User: The target is a CsbD family protein from Mycolicibacterium: MSVTSGPINLVKSVLDLGVGVVKQILGVVLGNEKLEEQGKAQQDKAEAEKDVAKKEAEAEAARAEAKTQEARQKAAEKS
The starting design is a 74-residue minibinder: SSASAEDIAKKILSYVEELQDKADKLKNGDDDDDDDDDTRRALKKEIIKLAKRILSILDGNDDVGDAIDAIKNS

This is the structural model for those sequences.
Amino acid sequence: MSVTSGPINLVKSVLDLGVGVVKQILGVVLGNEKLEEQGKAQQDKAEAEKDVAKKEAEAEAARAEAKTQEARQKAAEKS
Amino acid sequence: SSASAEDIAKKILSYVEELQDKADKLKNGDDDDDDDDDTRRALKKEIIKLAKRILSILDGNDDVGDAIDAIKNS
């Protein structure tokens, strides 16, 4: 079974964002400026990756919708 | 079902939101601006404990193991 990468990439993006938030918060709490900046950079990267994964998931849904409309069209042609 | 990776991500996001709320409370000092050091120290410990729990869920779950591998390889 072919598994599309869109939903899996979205999960990975959410987890990557979560790690970035955790790093940023730990950096602030521990007074570690480098960890704080690493966490913020990871959040920015993860946000961009989330946008990509979201667009991929939307494309997959649009592809499924197009298949639904194709089936409706073919059913109408046979009627 | 493979849907457990999505469920884990939702759970992580929920814990991350809770962690962020606690960090905002510490930063803003809502109830605690004029509180003693013990109150701030307890809140910091709660934040660290929750952060460790989030990382433990990421590390100790089979579905999360694949996500961790992707993070390590990126």
């Amino acid at each position: 079974m072919s598994v599309t990468s869109g939903p899996i990439n979205l999960v990975k993006s959410v987890l990557d964002l979560g790690v970035g938030v955790v790093k940023q918060i730990l950096g602030v709490v521990l007074g570690n400026e480098k960890l704080e900046e690493q966490g913020k950079a990871q959040q920015d990267k993860a946000e961009a990756e989330k946008d990509v994964a979201k667009k991929e998931a939307e494309a997959e849904a649009a592809r499924a919708e197009a298949k639904t409309q194709e089936a409706r069209q073919k059913a109408a042609e046979k009627s | 079902s493979s849907a457990s990776a999505e469920d884990i991500a939702k759970k992580i996001l929920s814990y991350v939101e809770e962690l962020q709320d606690k960090a905002d409370k510490l930063k803003n000092g809502d109830d605690d601006d004029d509180d003693d050091d013990d109150t701030r120290r307890a809140l910091k410990k709660e934040i660290i404990k929750l952060a460790k729990r989030i990382l433990s869920i990421l590390d100790g779950n089979d579905d999360v193991g694949d996500a961790i591998d992707a993070i390590k390889n990126s």
How does it sit on the target?

Model: The predictions cannot place it with confidence. All binding outcomes here, like the structures, come from computation rather than measurement.

User: What does L19→I do in the binder's first helix?

Model: It is inferior by the score. Isoleucine branches closer to the backbone, but with neither design reliably placed, contacts cannot explain the result.

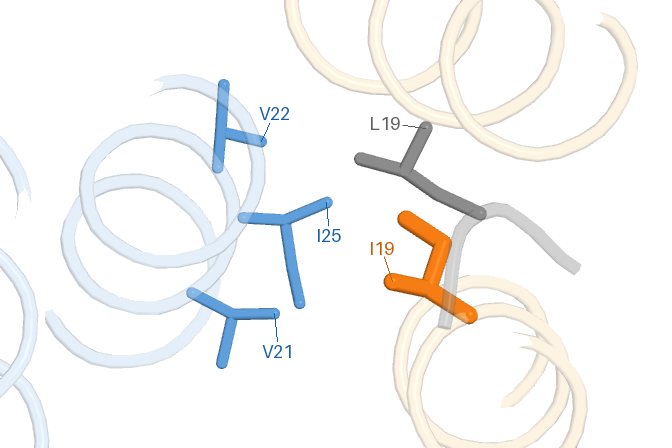
L19→I near target V21, V22 and I25, with the old side chain gray, the new one orange and target residues blue. In every panel, a dashed line is a polar contact in that particular model; the text follows the consensus of the predictions, so the two can differ.

User: And L19→N with I47→V, in the second helix?

Model: Predicted affinity falls, so the start remains the incumbent, the best design so far. Both replacements remove nonpolar surface, a possible cause, though the placement is still uncertain.

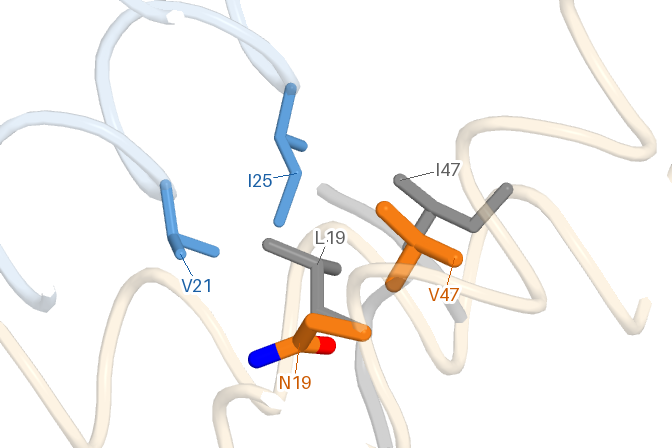
L19→N and I47→V near target V21 and I25, with the old binder laid onto the new pose.

User: What about N61→Y, in a loop?

Model: This variant is superior by the score and becomes the incumbent. The binder now has a definite position, with Y61 against target L15 and V19 and hydrogen-bonded to target D16. Tyrosine's ring and hydroxyl plausibly suit this border between nonpolar and charged surface.

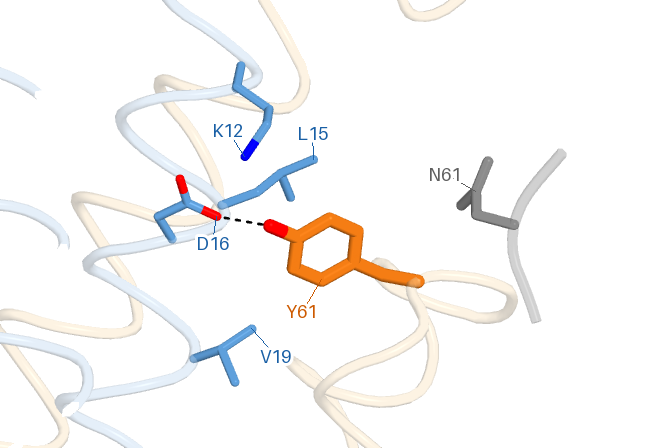
N61→Y near target K12, L15, D16 and V19, with the old binder laid onto the new pose.

User: How does I48→E fare in the second helix?

Model: It is predicted to be harmful. Binder I48 rests against target V29, whereas the variant has no reliable placement. Burying a charge beside valine is probably costly.

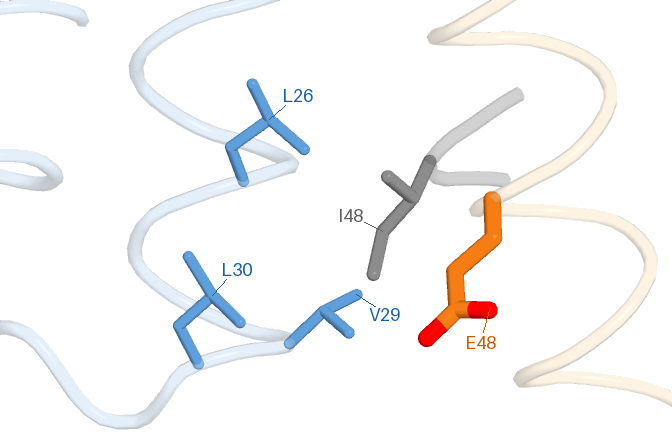
I48→E near target L26, V29 and L30.

User: And A51→R, one turn along?

Model: Predicted affinity falls sharply. Binder A51 lies against target L26, and with arginine the pose becomes uncertain. The space likely cannot hold a long, charged side chain.

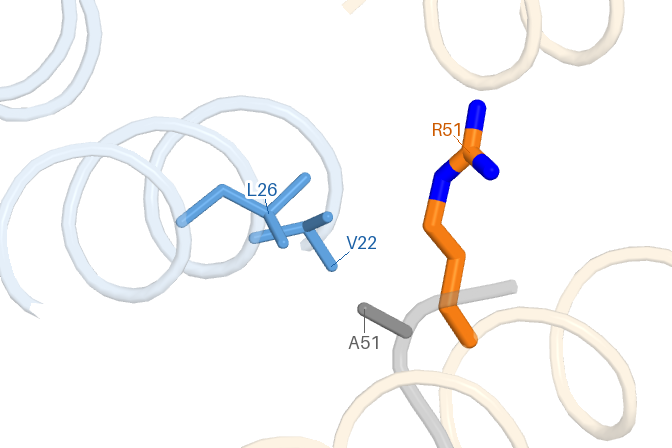
A51→R near target V22 and L26.

User: What about I71→F in the third helix?

Model: It is predicted to destabilize the complex. Binder I71 meets target L26, but the variant cannot be placed confidently. Both side chains are nonpolar, so shape may be the problem.

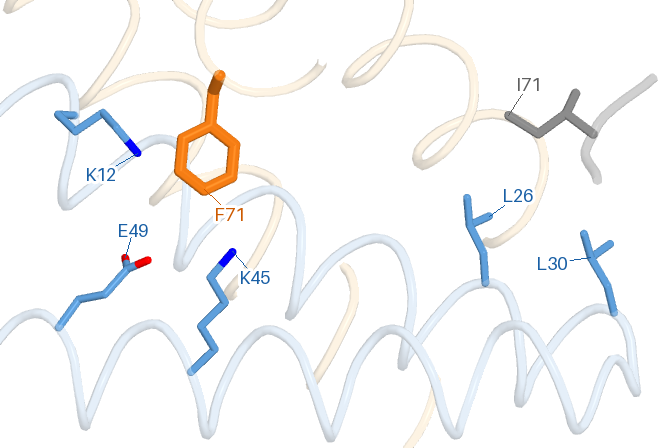
I71→F overlaid on the earlier pose, with target residues including L26 and L30.

User: Suppose E6→W in the first helix joins K44→F in the second?

Model: The pair is far inferior by the score. Binder E6 grazes target V11, and binder K44 leans on target V29, presumably through its hydrocarbon stem. The two aromatics leave no dependable pose, and neither can be blamed alone.

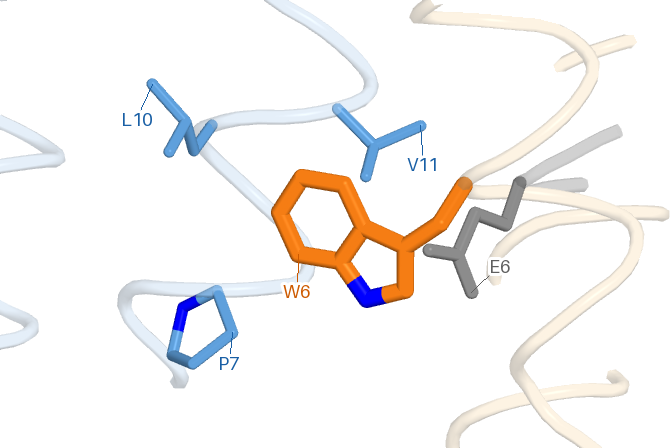
E6→W near target P7, L10 and V11.

User: And A5→M, in the first helix, with I71→W?

Model: Together they are predicted to be deleterious. The original residues touch target V11 and L26 respectively; the variant's position is unclear. Crowding at binder position 71 would fit the phenylalanine result, but methionine may contribute.

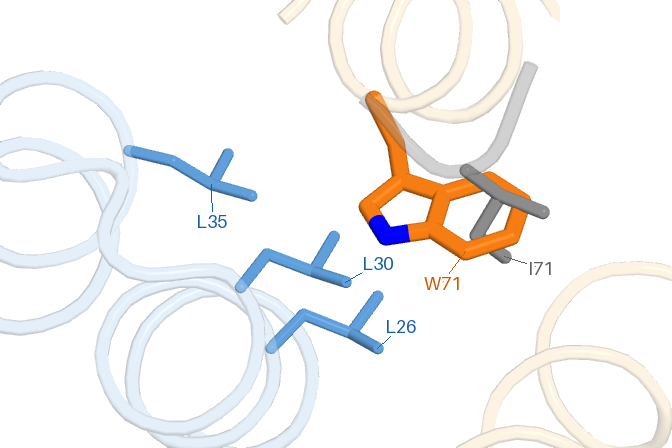
I71→W overlaid on the earlier pose, near target L26, L30 and L35.

User: What does I47→A do?

Model: It is predicted to be very harmful. Binder I47 packs against target V29, which alanine is probably too short to cover, and no clear pose remains.

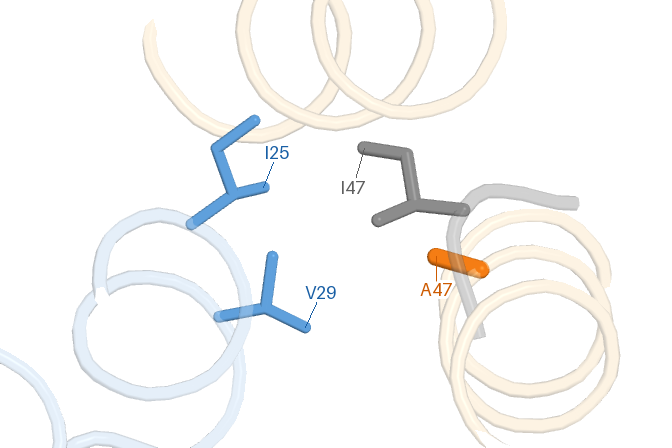
I47→A near target I25 and V29.

User: How about I48→M with V64→I, in the third helix?

Model: Predicted affinity falls steeply. Binder I48 and V64 contact target V29 and V19 respectively, and the variant loses its definite placement. Both replacements stay nonpolar, suggesting that exact shape matters at one or both sites.

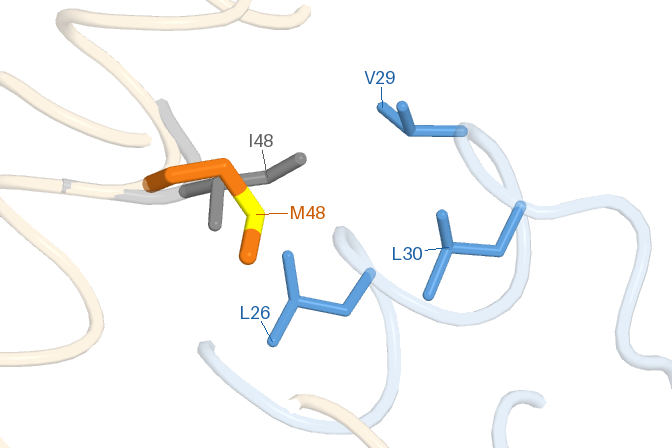
I48→M near target L26, V29 and L30.

User: And I47→W?

Model: This is predicted to destabilize the complex greatly. The contact with target V29 gives way to an uncertain pose. Since alanine also fares badly, the site seems to need an intermediate size.

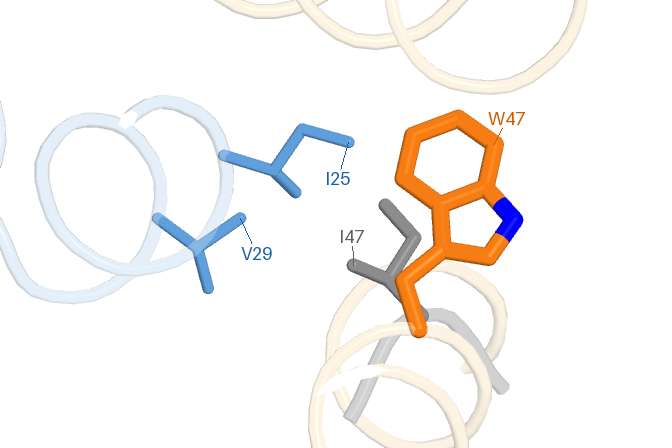
I47→W near target I25 and V29.

User: What about S74→H, at the binder's C-terminus?

Model: It is predicted to be beneficial and joins Y61 in the incumbent. Both serine and histidine touch target L30. The ring may cover it better, though the contacts alone do not explain the gain.

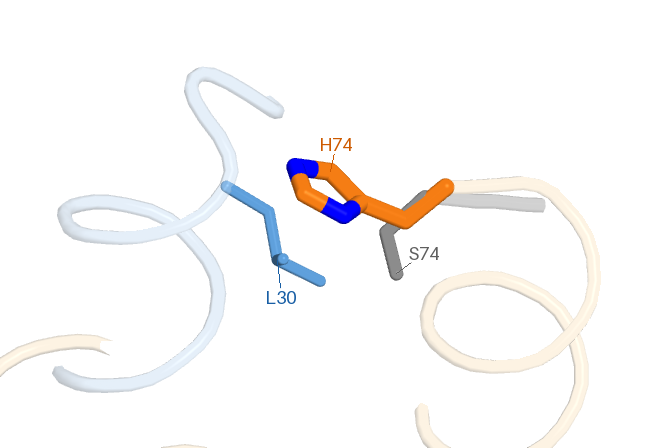
S74→H near target L30.

User: And R40→I in the second helix?

Model: It is predicted to be neutral and is not kept. Neither side chain touches the target consistently. Elsewhere, binder A5 gains contact with target V11, to no evident benefit.

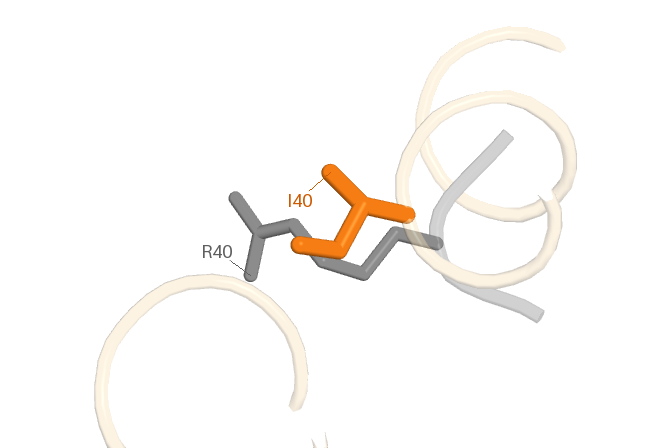
R40→I, with no target residue close enough to draw.

User: What if L13→F, in the first helix, accompanies K44→F?

Model: The variant is predicted to be strongly deleterious. Binder L13 and K44 lie against target V14 and V29 respectively, and the new pose is unreliable. Both variants containing K44→F fare very poorly, but neither isolates it.

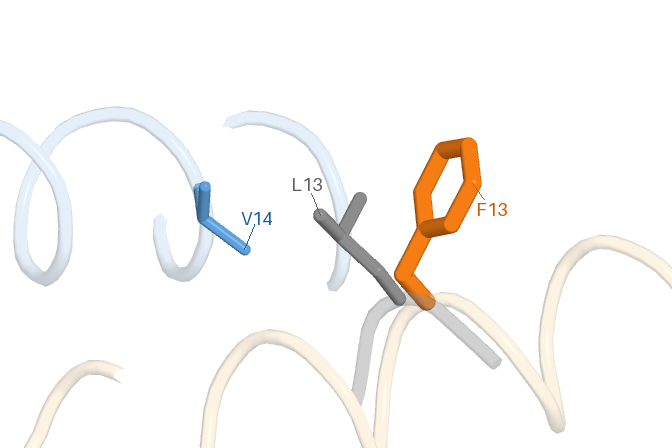
L13→F overlaid on the earlier pose, near target V14.

User: How does Q20→R fare in the first helix?

Model: Predicted affinity holds about level, so the incumbent stays. Arginine keeps glutamine's contact with target V21 and adds a hydrogen bond to target Q43. Binder I12 shifts from target L15 to V14, and binder I48 loses target L30, so gains and losses may cancel.

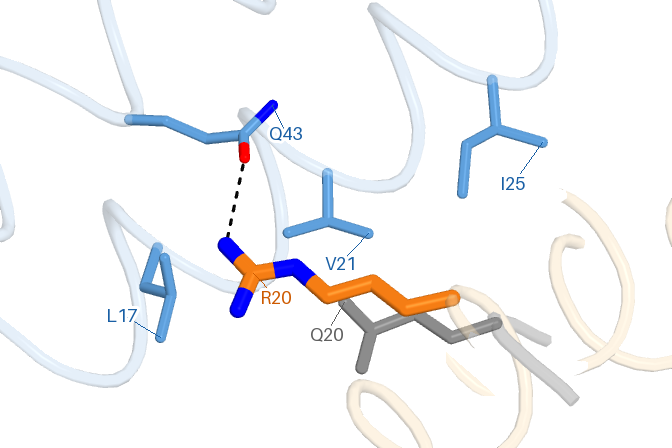
Q20→R near target L17, V21, I25 and Q43.

User: And D66→E with I68→W, both in the third helix?

Model: The pair is predicted to stabilize the complex, and both are carried forward. Binder D66 only brushes target L35 and Q38, while the longer glutamate forms a salt bridge with target K23. Position 68 makes no lasting target contact either way. The bridge may help, but the two effects cannot be separated.

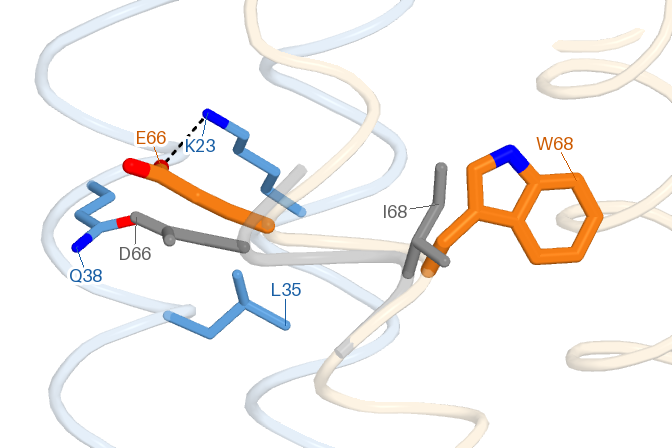
D66→E and I68→W with target K23, L35 and Q38.

User: What about L58→A in the second helix?

Model: It is inferior by the score. Leucine presses on target L15, whereas alanine merely skims target L15 and V19. Binder E66 gains a hydrogen bond to target Q38, but binder Y61 loses its packing on target D16 and its hydrogen bonds to that residue and the target K12 backbone. Leucine may therefore also support the neighboring loop.

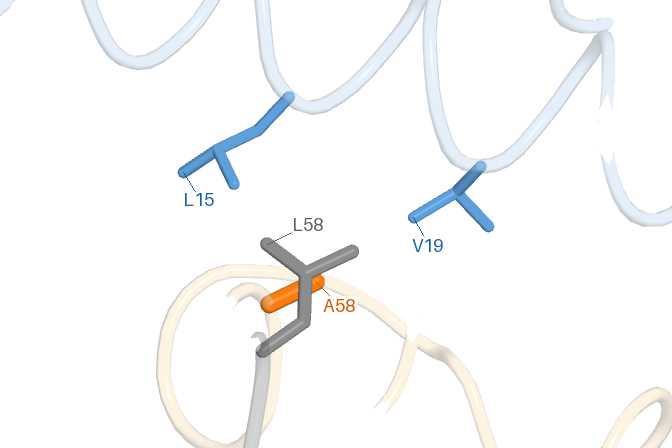
L58→A near target L15 and V19.

User: And D63→G, in that loop?

Model: Predicted affinity rises, making this the incumbent. Aspartate's backbone hydrogen-bonds to target K23; glycine only lightly touches target V19, K23 and Q42. Binder I12 and L58 gain packing on target V14 and V19 respectively, while binder D62 approaches the like-charged target D16. Binder Y61 loses target V19 and its bond to the target K12 backbone, and binder E66 loses its salt bridge. Glycine's flexibility perhaps lets the helices settle enough to outweigh those costs.

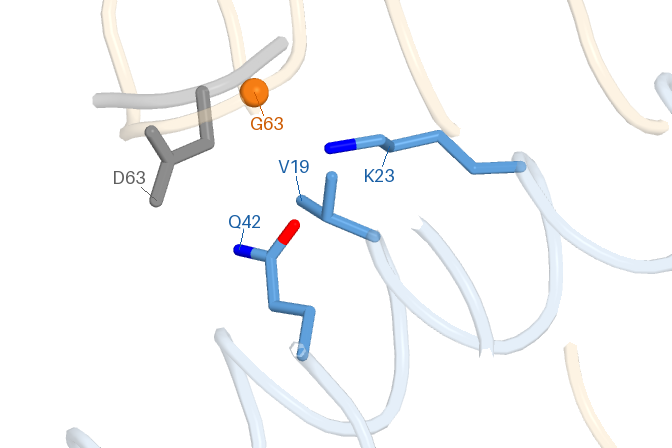
D63→G near target V19, K23 and Q42.

User: Which design is best overall?

Model: The one carrying N61→Y, D63→G, D66→E, I68→W and S74→H, which is far superior to the start by the score: SSASAEDIAKKILSYVEELQDKADKLKNGDDDDDDDDDTRRALKKEIIKLAKRILSILDGYDGVGEAWDAIKNH

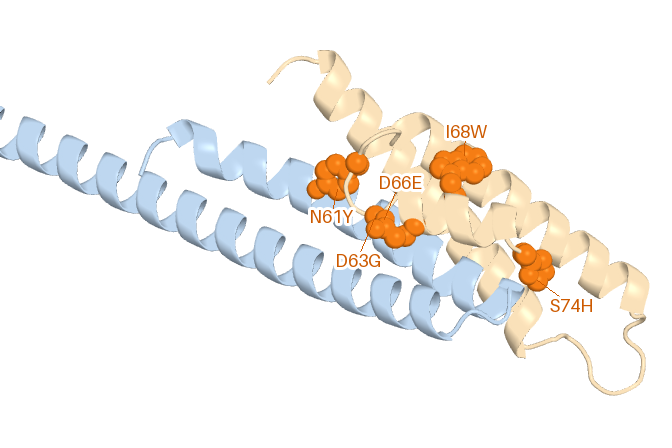
The final complex, with the target pale blue, the binder pale orange and side chains that differ from the start as orange spheres.

User: What does this target want from a binder?

Model: The predictions favor closely fitted, mostly nonpolar side chains along its hydrophobic helical face. In the binder's first helix, A9, I12 and L13 cover target V14, while V16, L19, Q20 and A23 meet the stretch from target G18 to I25. In the second, K44, I47 and I48 surround target V29, little A51 fits against target L26, and I54 and L55 cover target V22. Binder L58 and V64 meet target V19, and binder A70 and I71 meet target L35 and L26.

In the loops, they favor tyrosine at binder position 61 for target L15 and D16, glycine at 63, and histidine at 74 beside target L30. Binder D62 adds a salt bridge to target K45 and a backbone hydrogen bond to target Q42, although extra polar contacts do not always raise predicted affinity.

They disfavor glutamate at binder position 48, arginine at 51, aromatics at 71, alanine at 58, and either a tiny or a bulky residue at 47. Keeping binder L19 also looks preferable, as does keeping K44, though the evidence for that lysine comes only from paired replacements.